An exposed β-strand edge poses a double chemical problem: its backbone needs hydrogen-bond partners, while the side chains around it need a surface that matches their shape and polarity. The target here, 4-hydroxybenzoyl-CoA thioesterase from Hyphomicrobiales, offered such an edge beside a helix bearing aromatic and charged residues. All structures, and the effect of every swap, were inferred from computer predictions rather than measured.

Target sequence: MTHIEVSFGDCDPAGIAFYPNIFRWLDKAFHDWLRPRGGHAHLCVELDALGIGLIDAKAQFRRPIVDGDALVIGLTIKEWSRKTVTIEYEGRIGNALAFQAQEVRGLFKRENGDTFAAEITALKELVETIGEK

Starting minibinder, 75 residues: GPFLEEDGAPGDLLVPPVRIDLPNGLSVVVRAWESGEITVRVEKERFMKDFQELWDSIAEALTRAYAELEERLRQ

Structure prediction before any mutation:
């Protein structure tokens, strides 16, 4: 679980959390999940990869998030495909659902100056092996 | 499930969807539903190597999309 203490600087002039911050917080939640499973830097070195990067994201906002809110983001792996992982998120303030989101991420590598999405099986195996707990 | 799929969204749109396409291949679509919910889809054609660049592009596209959405909602 990822905990965000929403601050004034996270909000637009109307006092509501600026929506691009939600996506930044999803990225934090993903890396919080990944850290005990190896962590981004270590995994990229091990896999000879540039990064575990965003391909697609969707979000549904149910209620405004405001200055002073204690936001909690839960993460679930929905599925692993040949070249992607699909991740679901729920953002809650107390018992209230503030947003639901989904990201699709890939394992990106470089070969001969070109960047491409690699097969993700090696990443899946590493995170599952390290995250046996 | 229908939660995050365009076809499974909760009811009818309040206004036409707002789409912003950036030159770097990042696209954003924002929808406002009669239920009061807002859905956002972010797509990109190319890998952006760091979070900072990706976040800045999302922020730019969403800022423009919401400005246009607010205009449409005012009629």

In the starting model, binder residues 37 to 44 formed a strand paired with target residues 55 to 61. A loop and a helix of the binder covered the neighbouring surface. Each design was made from the current lead, initially this starting sequence, and compared with it.

## Design 1: position 58

The first swap was I to F at position 58, in the binder helix, where isoleucine had rested against target F23. The design ranked worse and was set aside. It could not be placed reliably on the target, so its contacts were unknown. A rigid ring may have been too bulky for the space beside F23.

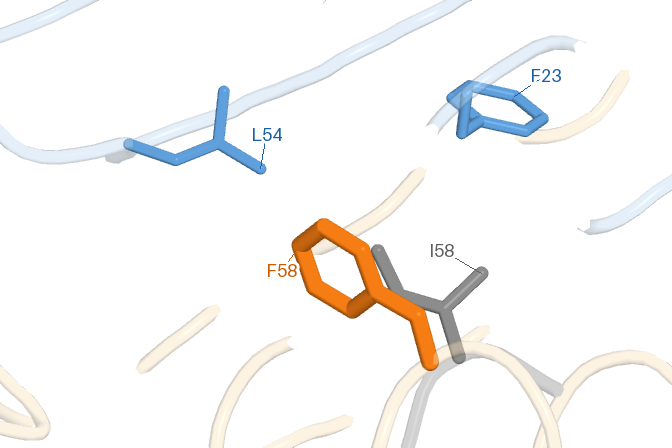
I to F at position 58 near target F23 and L54, with the old side chain gray, the new one orange and target residues blue. Here and below, any dashes link polar atoms that lie close in one sampled model; the text counts only contacts that most of the models share.

## Design 2: position 42

Binder V42 touched target F23 and shared a backbone hydrogen bond with target A57. With V to Y at position 42, computed binding went down sharply, and valine stayed. No dependable binding geometry emerged. Valine is compact and suits strands, and forcing tyrosine into its place probably disturbed the pairing.

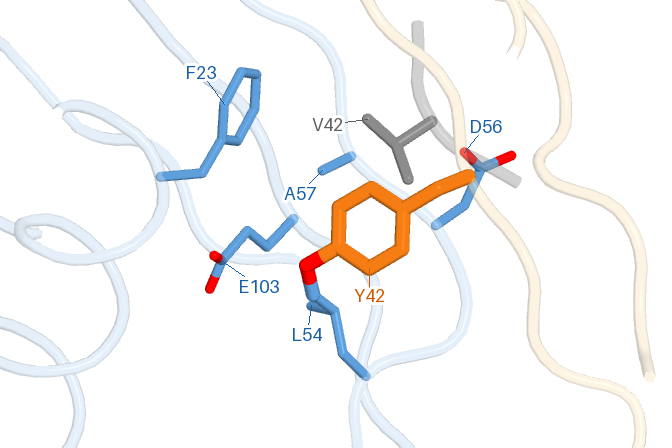
V to Y at position 42, with target F23, L54, D56, A57 and E103.

## Design 3: position 47

The swap F to K at position 47 altered a binder loop residue that nestled among target L50, G53, F108 and T115. The variant was expected to be a much weaker binder and was dropped. Its placement was uncertain, but a flexible, charged chain was likely a poor substitute for a ring on this mostly nonpolar patch.

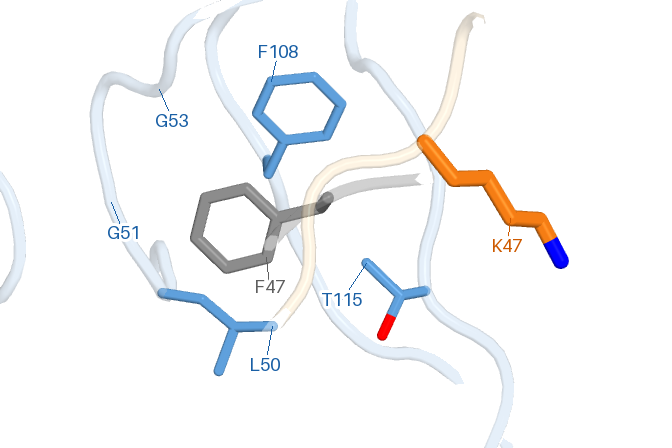
F to K at position 47, overlaid on the earlier design's pose, with target L50, G51, G53, F108 and T115.

## Design 4: positions 54 and 62

Two helix swaps came together, L to G at position 54 and L to Y at position 62. Binder L54 had touched the target's own L54, and binder L62 had met target P20 and F23. The pair ranked far worse, and neither was kept. The model gave no trustworthy complex. Glycine tends to destabilize helices and tyrosine could have crowded the interface, but their effects could not be separated.

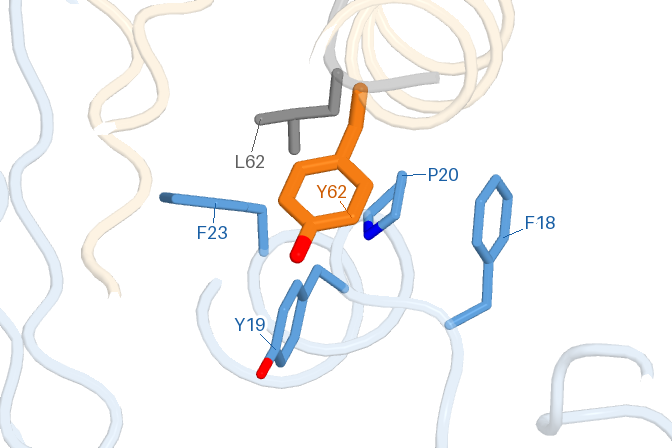
L to Y at position 62, overlaid on the earlier design's pose, with target F18, Y19, P20 and F23.

## Design 5: position 38

Binder I38 lay against target F61 and hydrogen-bonded to its backbone. After I to Q at position 38, computed binding was about the same, and the current lead stood. Glutamine kept the backbone bond and traded the packing for a hydrogen bond to target Y19, while binder R41 gained packing against target D56. The gains and loss may have balanced.

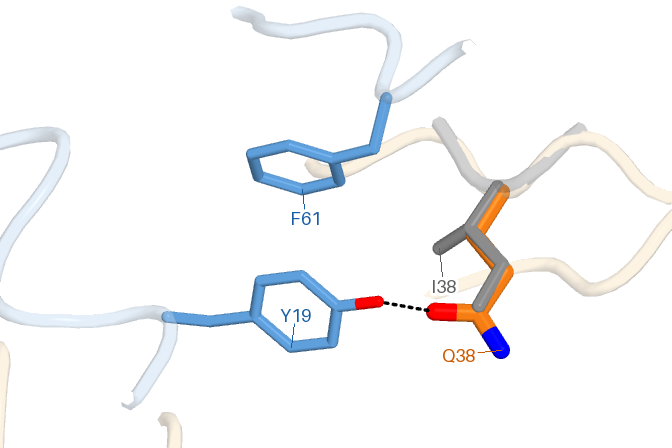
I to Q at position 38, with target Y19 and F61.

## Design 6: positions 44 and 47

This design combined K to A at position 44 with F to P at position 47. Binder K44 had leaned on target L54, hydrogen-bonded to that residue's backbone and paired with target I55, while binder F47 had covered the patch around target F108. The combination was predicted to impair binding and was discarded. Its contacts could not be resolved. Both swaps removed packing surface, and proline also restricts the backbone, so either could have been responsible.

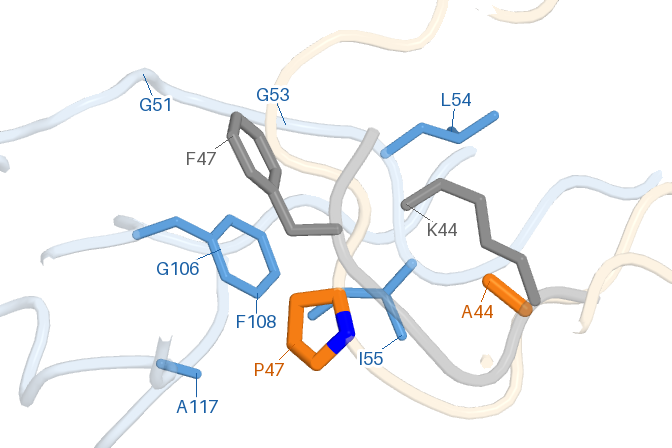
K to A at position 44 and F to P at position 47, overlaid on the earlier design's pose, with target G51, G53, L54, I55 and F108.

## Design 7: position 3

Near the binder's N terminus, F to Q at position 3 replaced a ring that contacted target Q60, Q100 and A101. The design ranked about the same and was not adopted. Glutamine found no lasting partner. Elsewhere, binder T63 met target F18, and binder K44 lost its backbone bond to target I55. The ring's contacts apparently contributed little overall.

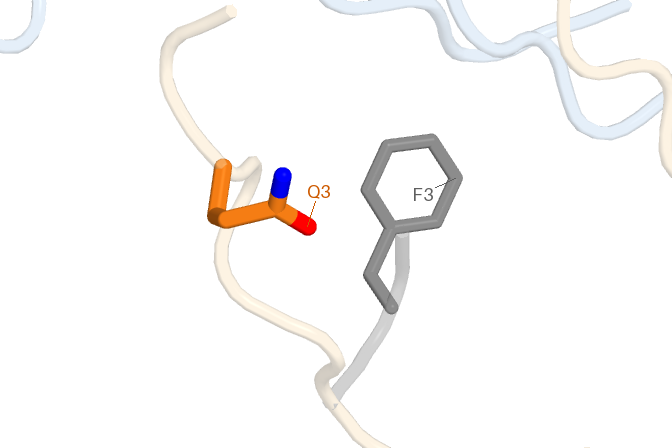
F to Q at position 3, with the old binder overlaid on the new pose and no target residue near enough to draw.

## Design 8: position 37

Binder E37 formed a salt bridge with target R62, and both touched and hydrogen-bonded to target Q60. Reversing its charge, E to K at position 37, left computed binding essentially unchanged, and glutamate stayed. Lysine still touched Q60 but put a positive charge near R62. Water may have screened these charges, making both attraction and repulsion weak.

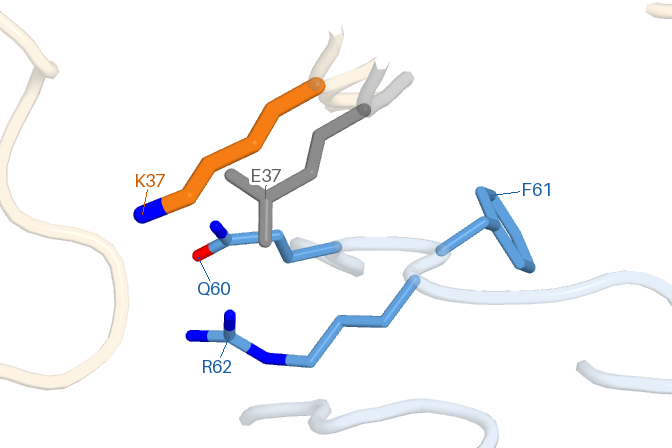
E to K at position 37, with target Q60, F61 and R62.

## Design 9: position 41

The swap R to H at position 41 removed an arginine that paired with the charge of target D56 and lay along target K58. It was predicted to leave binding much as it was, so the current lead remained. Histidine hydrogen-bonded to D56 and rested against both residues, which plausibly made up for the salt bridge.

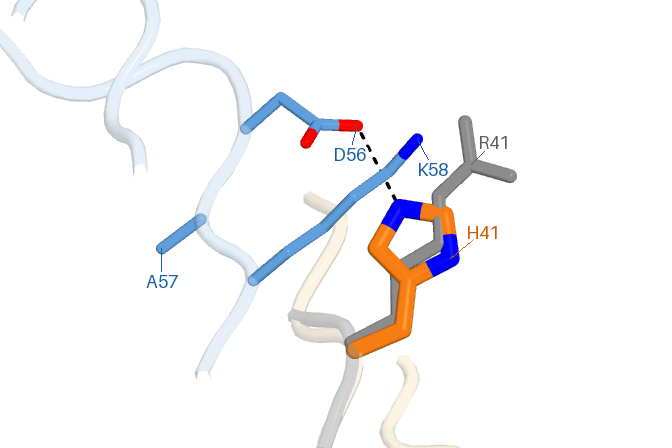
R to H at position 41, with target D56, A57 and K58.

## Design 10: position 54

Here L to F at position 54 enlarged the binder helix residue that touched target L54. The result was expected to be a weaker binder, and leucine was retained. With no reliable model of the complex, contacts could not explain the drop, though the ring may have fitted poorly.

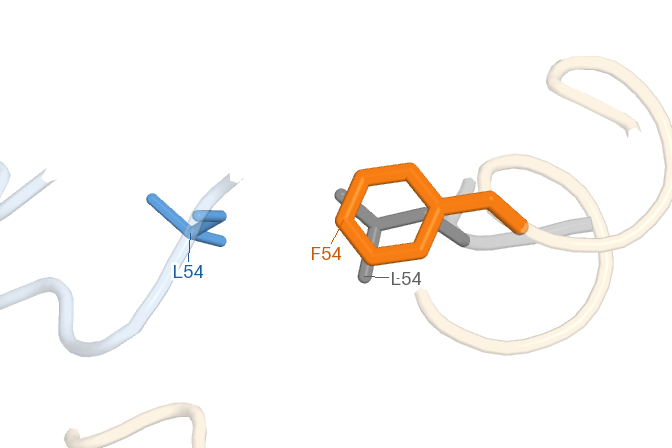
L to F at binder position 54, with target L54.

## Design 11: positions 40 and 51

The swaps were V to I at position 40 and F to K at position 51. Binder V40 had contacted target F23 and F61 and paired with the backbone of target A59, whereas binder F51 had no persistent partner on the target. Computed binding went up, and this design became the current lead, carrying both swaps forward.

Isoleucine kept valine's contacts and also reached target Y19. Lysine formed a salt bridge with target D27, although it sat near the like charge of target R105. Binder I58 and A59 gained contact with target P20 and F18, respectively, while binder K44 and L54 stopped packing against target L54. Fuller packing, the new charge pair or both could have helped, since neither swap was tested alone.

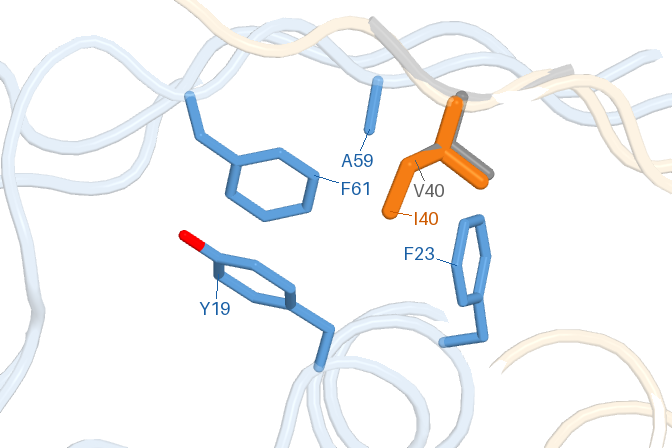
V to I at position 40, with target Y19, F23, A59 and F61.

## Design 12: position 47

The swap F to R at position 47 replaced the ring seated among target L50, G53, F108 and T115. The design ranked far worse and was not kept. Arginine only grazed target L50, G51 and T115. Among other shifts, binder W55 lost contact with target F23, and binder A59 with target F18. As with lysine, the patch seemed to need a nonpolar face that a charged side chain could not supply.

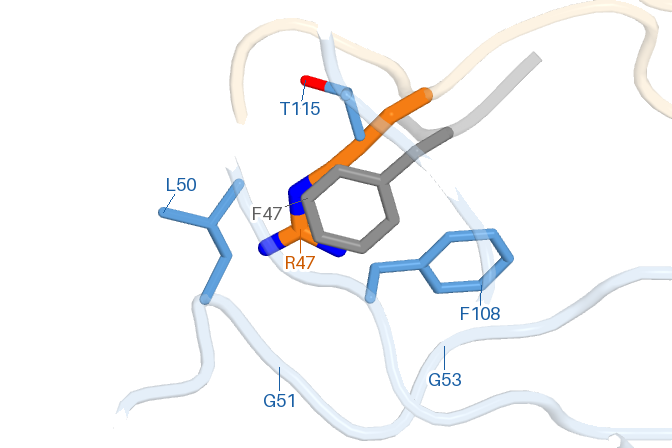
F to R at position 47, with target L50, G51, G53, F108 and T115.

## Design 13: position 4

In the current lead, binder L4 merely brushed target K58 and Q102. With L to D at position 4, computed binding held roughly steady, and the swap was not carried forward. Aspartate made no stable contact, while binder P2 settled against target Q100. There was probably little to lose at this position.

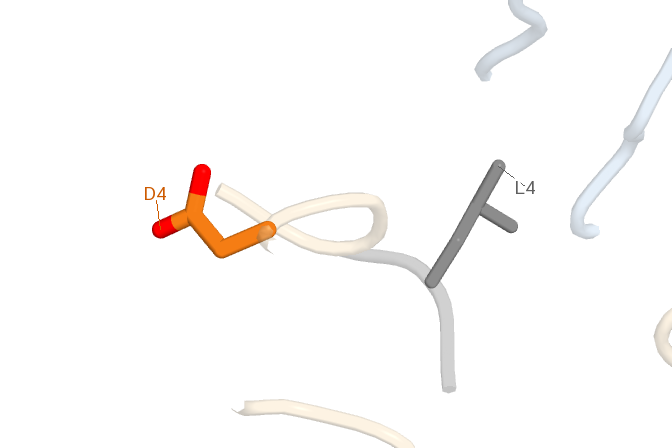
L to D at position 4, with the old binder overlaid on the new pose and no target residue within drawing range.

## Design 14: position 44

Binder K44 still hydrogen-bonded to the backbones of target L54 and I55. The swap K to L at position 44 was predicted to improve binding greatly, and the design became the current lead. Leucine gave up the hydrogen bond to target L54 and packed against that residue instead, preserving the backbone pairing with I55. Taking a charged amine out of water is costly, and a hydrogen bond may not repay it. Leucine likely covered nonpolar surface without that cost.

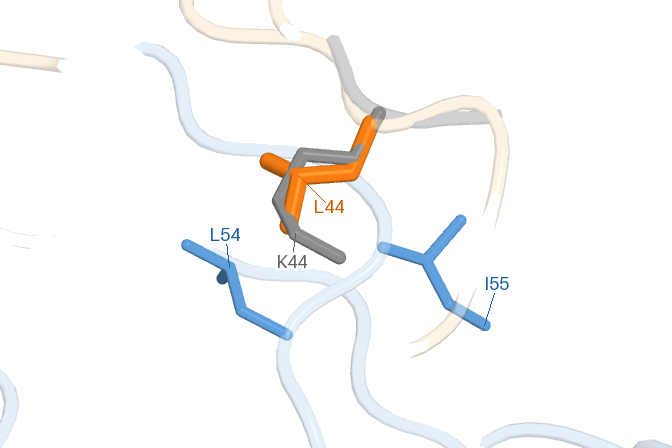
K to L at position 44, with target L54 and I55.

## Design 15: position 66

In the binder helix, Y to F at position 66 removed the hydroxyl from a ring lying against target Y19. The design ranked better and took over as the current lead. Phenylalanine kept the same partner, and binder F3 gained contact with target K58 and Q102. The local contacts did not explain the gain, although the hydroxyl may have been unfavorable to bury.

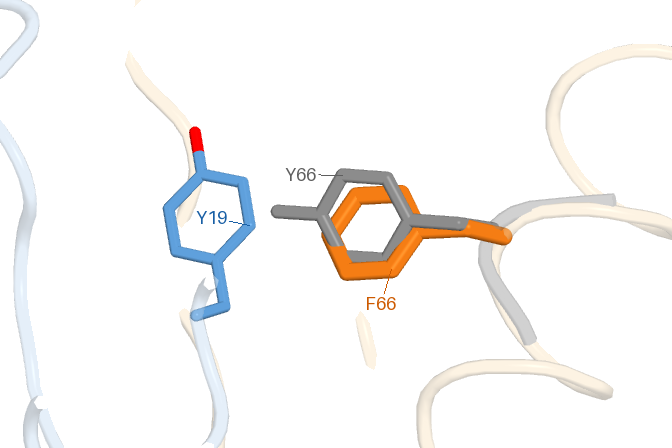
Y to F at position 66, with target Y19.

## Design 16: position 41

The swap R to Q at position 41 neutralized the binder residue that formed a salt bridge with target D56 and touched target K58. The variant was expected to bind about equally well, and arginine stayed. Glutamine kept only the K58 contact. Together with the histidine result, this suggested that the salt bridge added little.

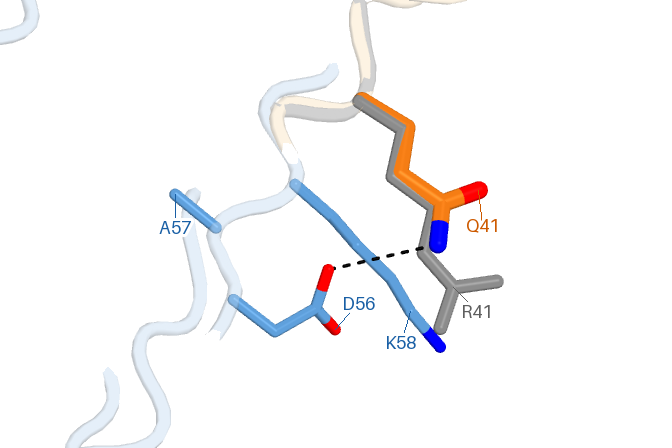
R to Q at position 41, with target D56, A57 and K58.

## Design 17: positions 3 and 38

This design paired F to I at position 3 with I to L at position 38. Binder F3 had spread over target residues 58 to 60 and 100 to 102, and binder I38 had touched target Y19 and F61. The ranking hardly moved, and neither swap was adopted. Binder I3 reached only target Q100 and A101, while L38 preserved its predecessor's packing and backbone bond to F61. Both positions again appeared tolerant.

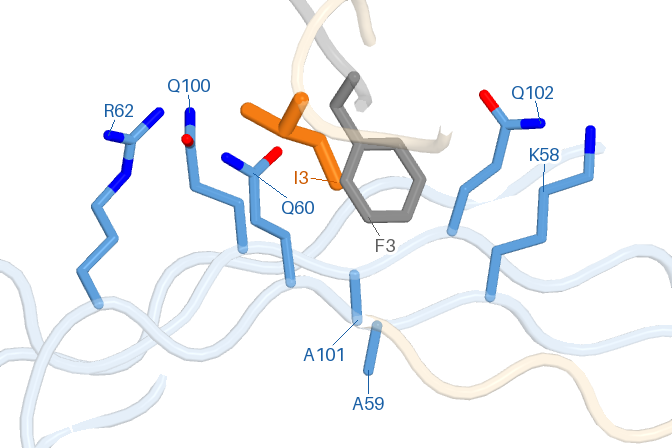
F to I at position 3, with target K58, A59, Q60, R62, Q100, A101 and Q102.

## What the predictions favored

The best design overall was design 15, which ranked far better than the start and had a confidently predicted interface. It carried V to I at position 40, K to L at position 44, F to K at position 51 and Y to F at position 66.

Final sequence: GPFLEEDGAPGDLLVPPVRIDLPNGLSVVVRAWESGEITIRVELERFMKDKQELWDSIAEALTRAFAELEERLRQ

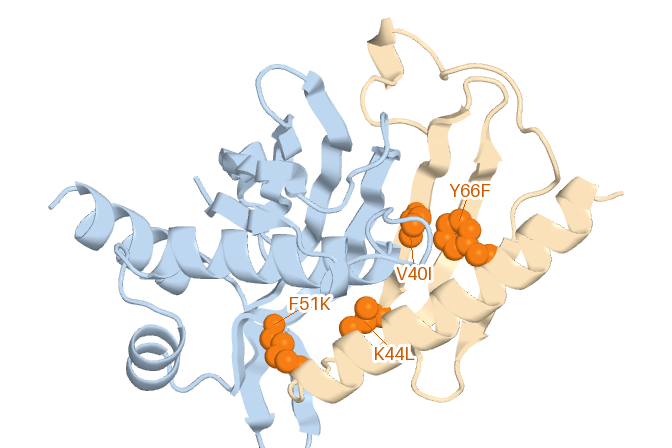
The final complex, with the target pale blue, the binder pale orange and side chains that differ from the start as orange spheres.

The predictions favored a binder strand whose positions 38, 40, 42 and 44 paired with the backbones of target F61, A59, A57 and I55. The preferred side chains were a compact valine at 42 and a nonpolar leucine at 44, followed by phenylalanine at 47 on the patch around target F108. In the binder helix, I58, L62 and F66 provided nonpolar cover for target Y19, P20 and F23. Isoleucine at 40, among the target's aromatic rings, and lysine at 51, opposite target D27, were favored as a pair.

The changes to avoid were positive charge at binder position 47 and aromatic rings at 42, 54 or 58. Glycine at 54 with tyrosine at 62, and alanine at 44 with proline at 47, were disfavored as combinations. Binder positions 3, 4, 37, 38 and 41 tolerated the swaps tried, suggesting that predicted binding depended more on well-fitted nonpolar packing than on the strand's salt bridges.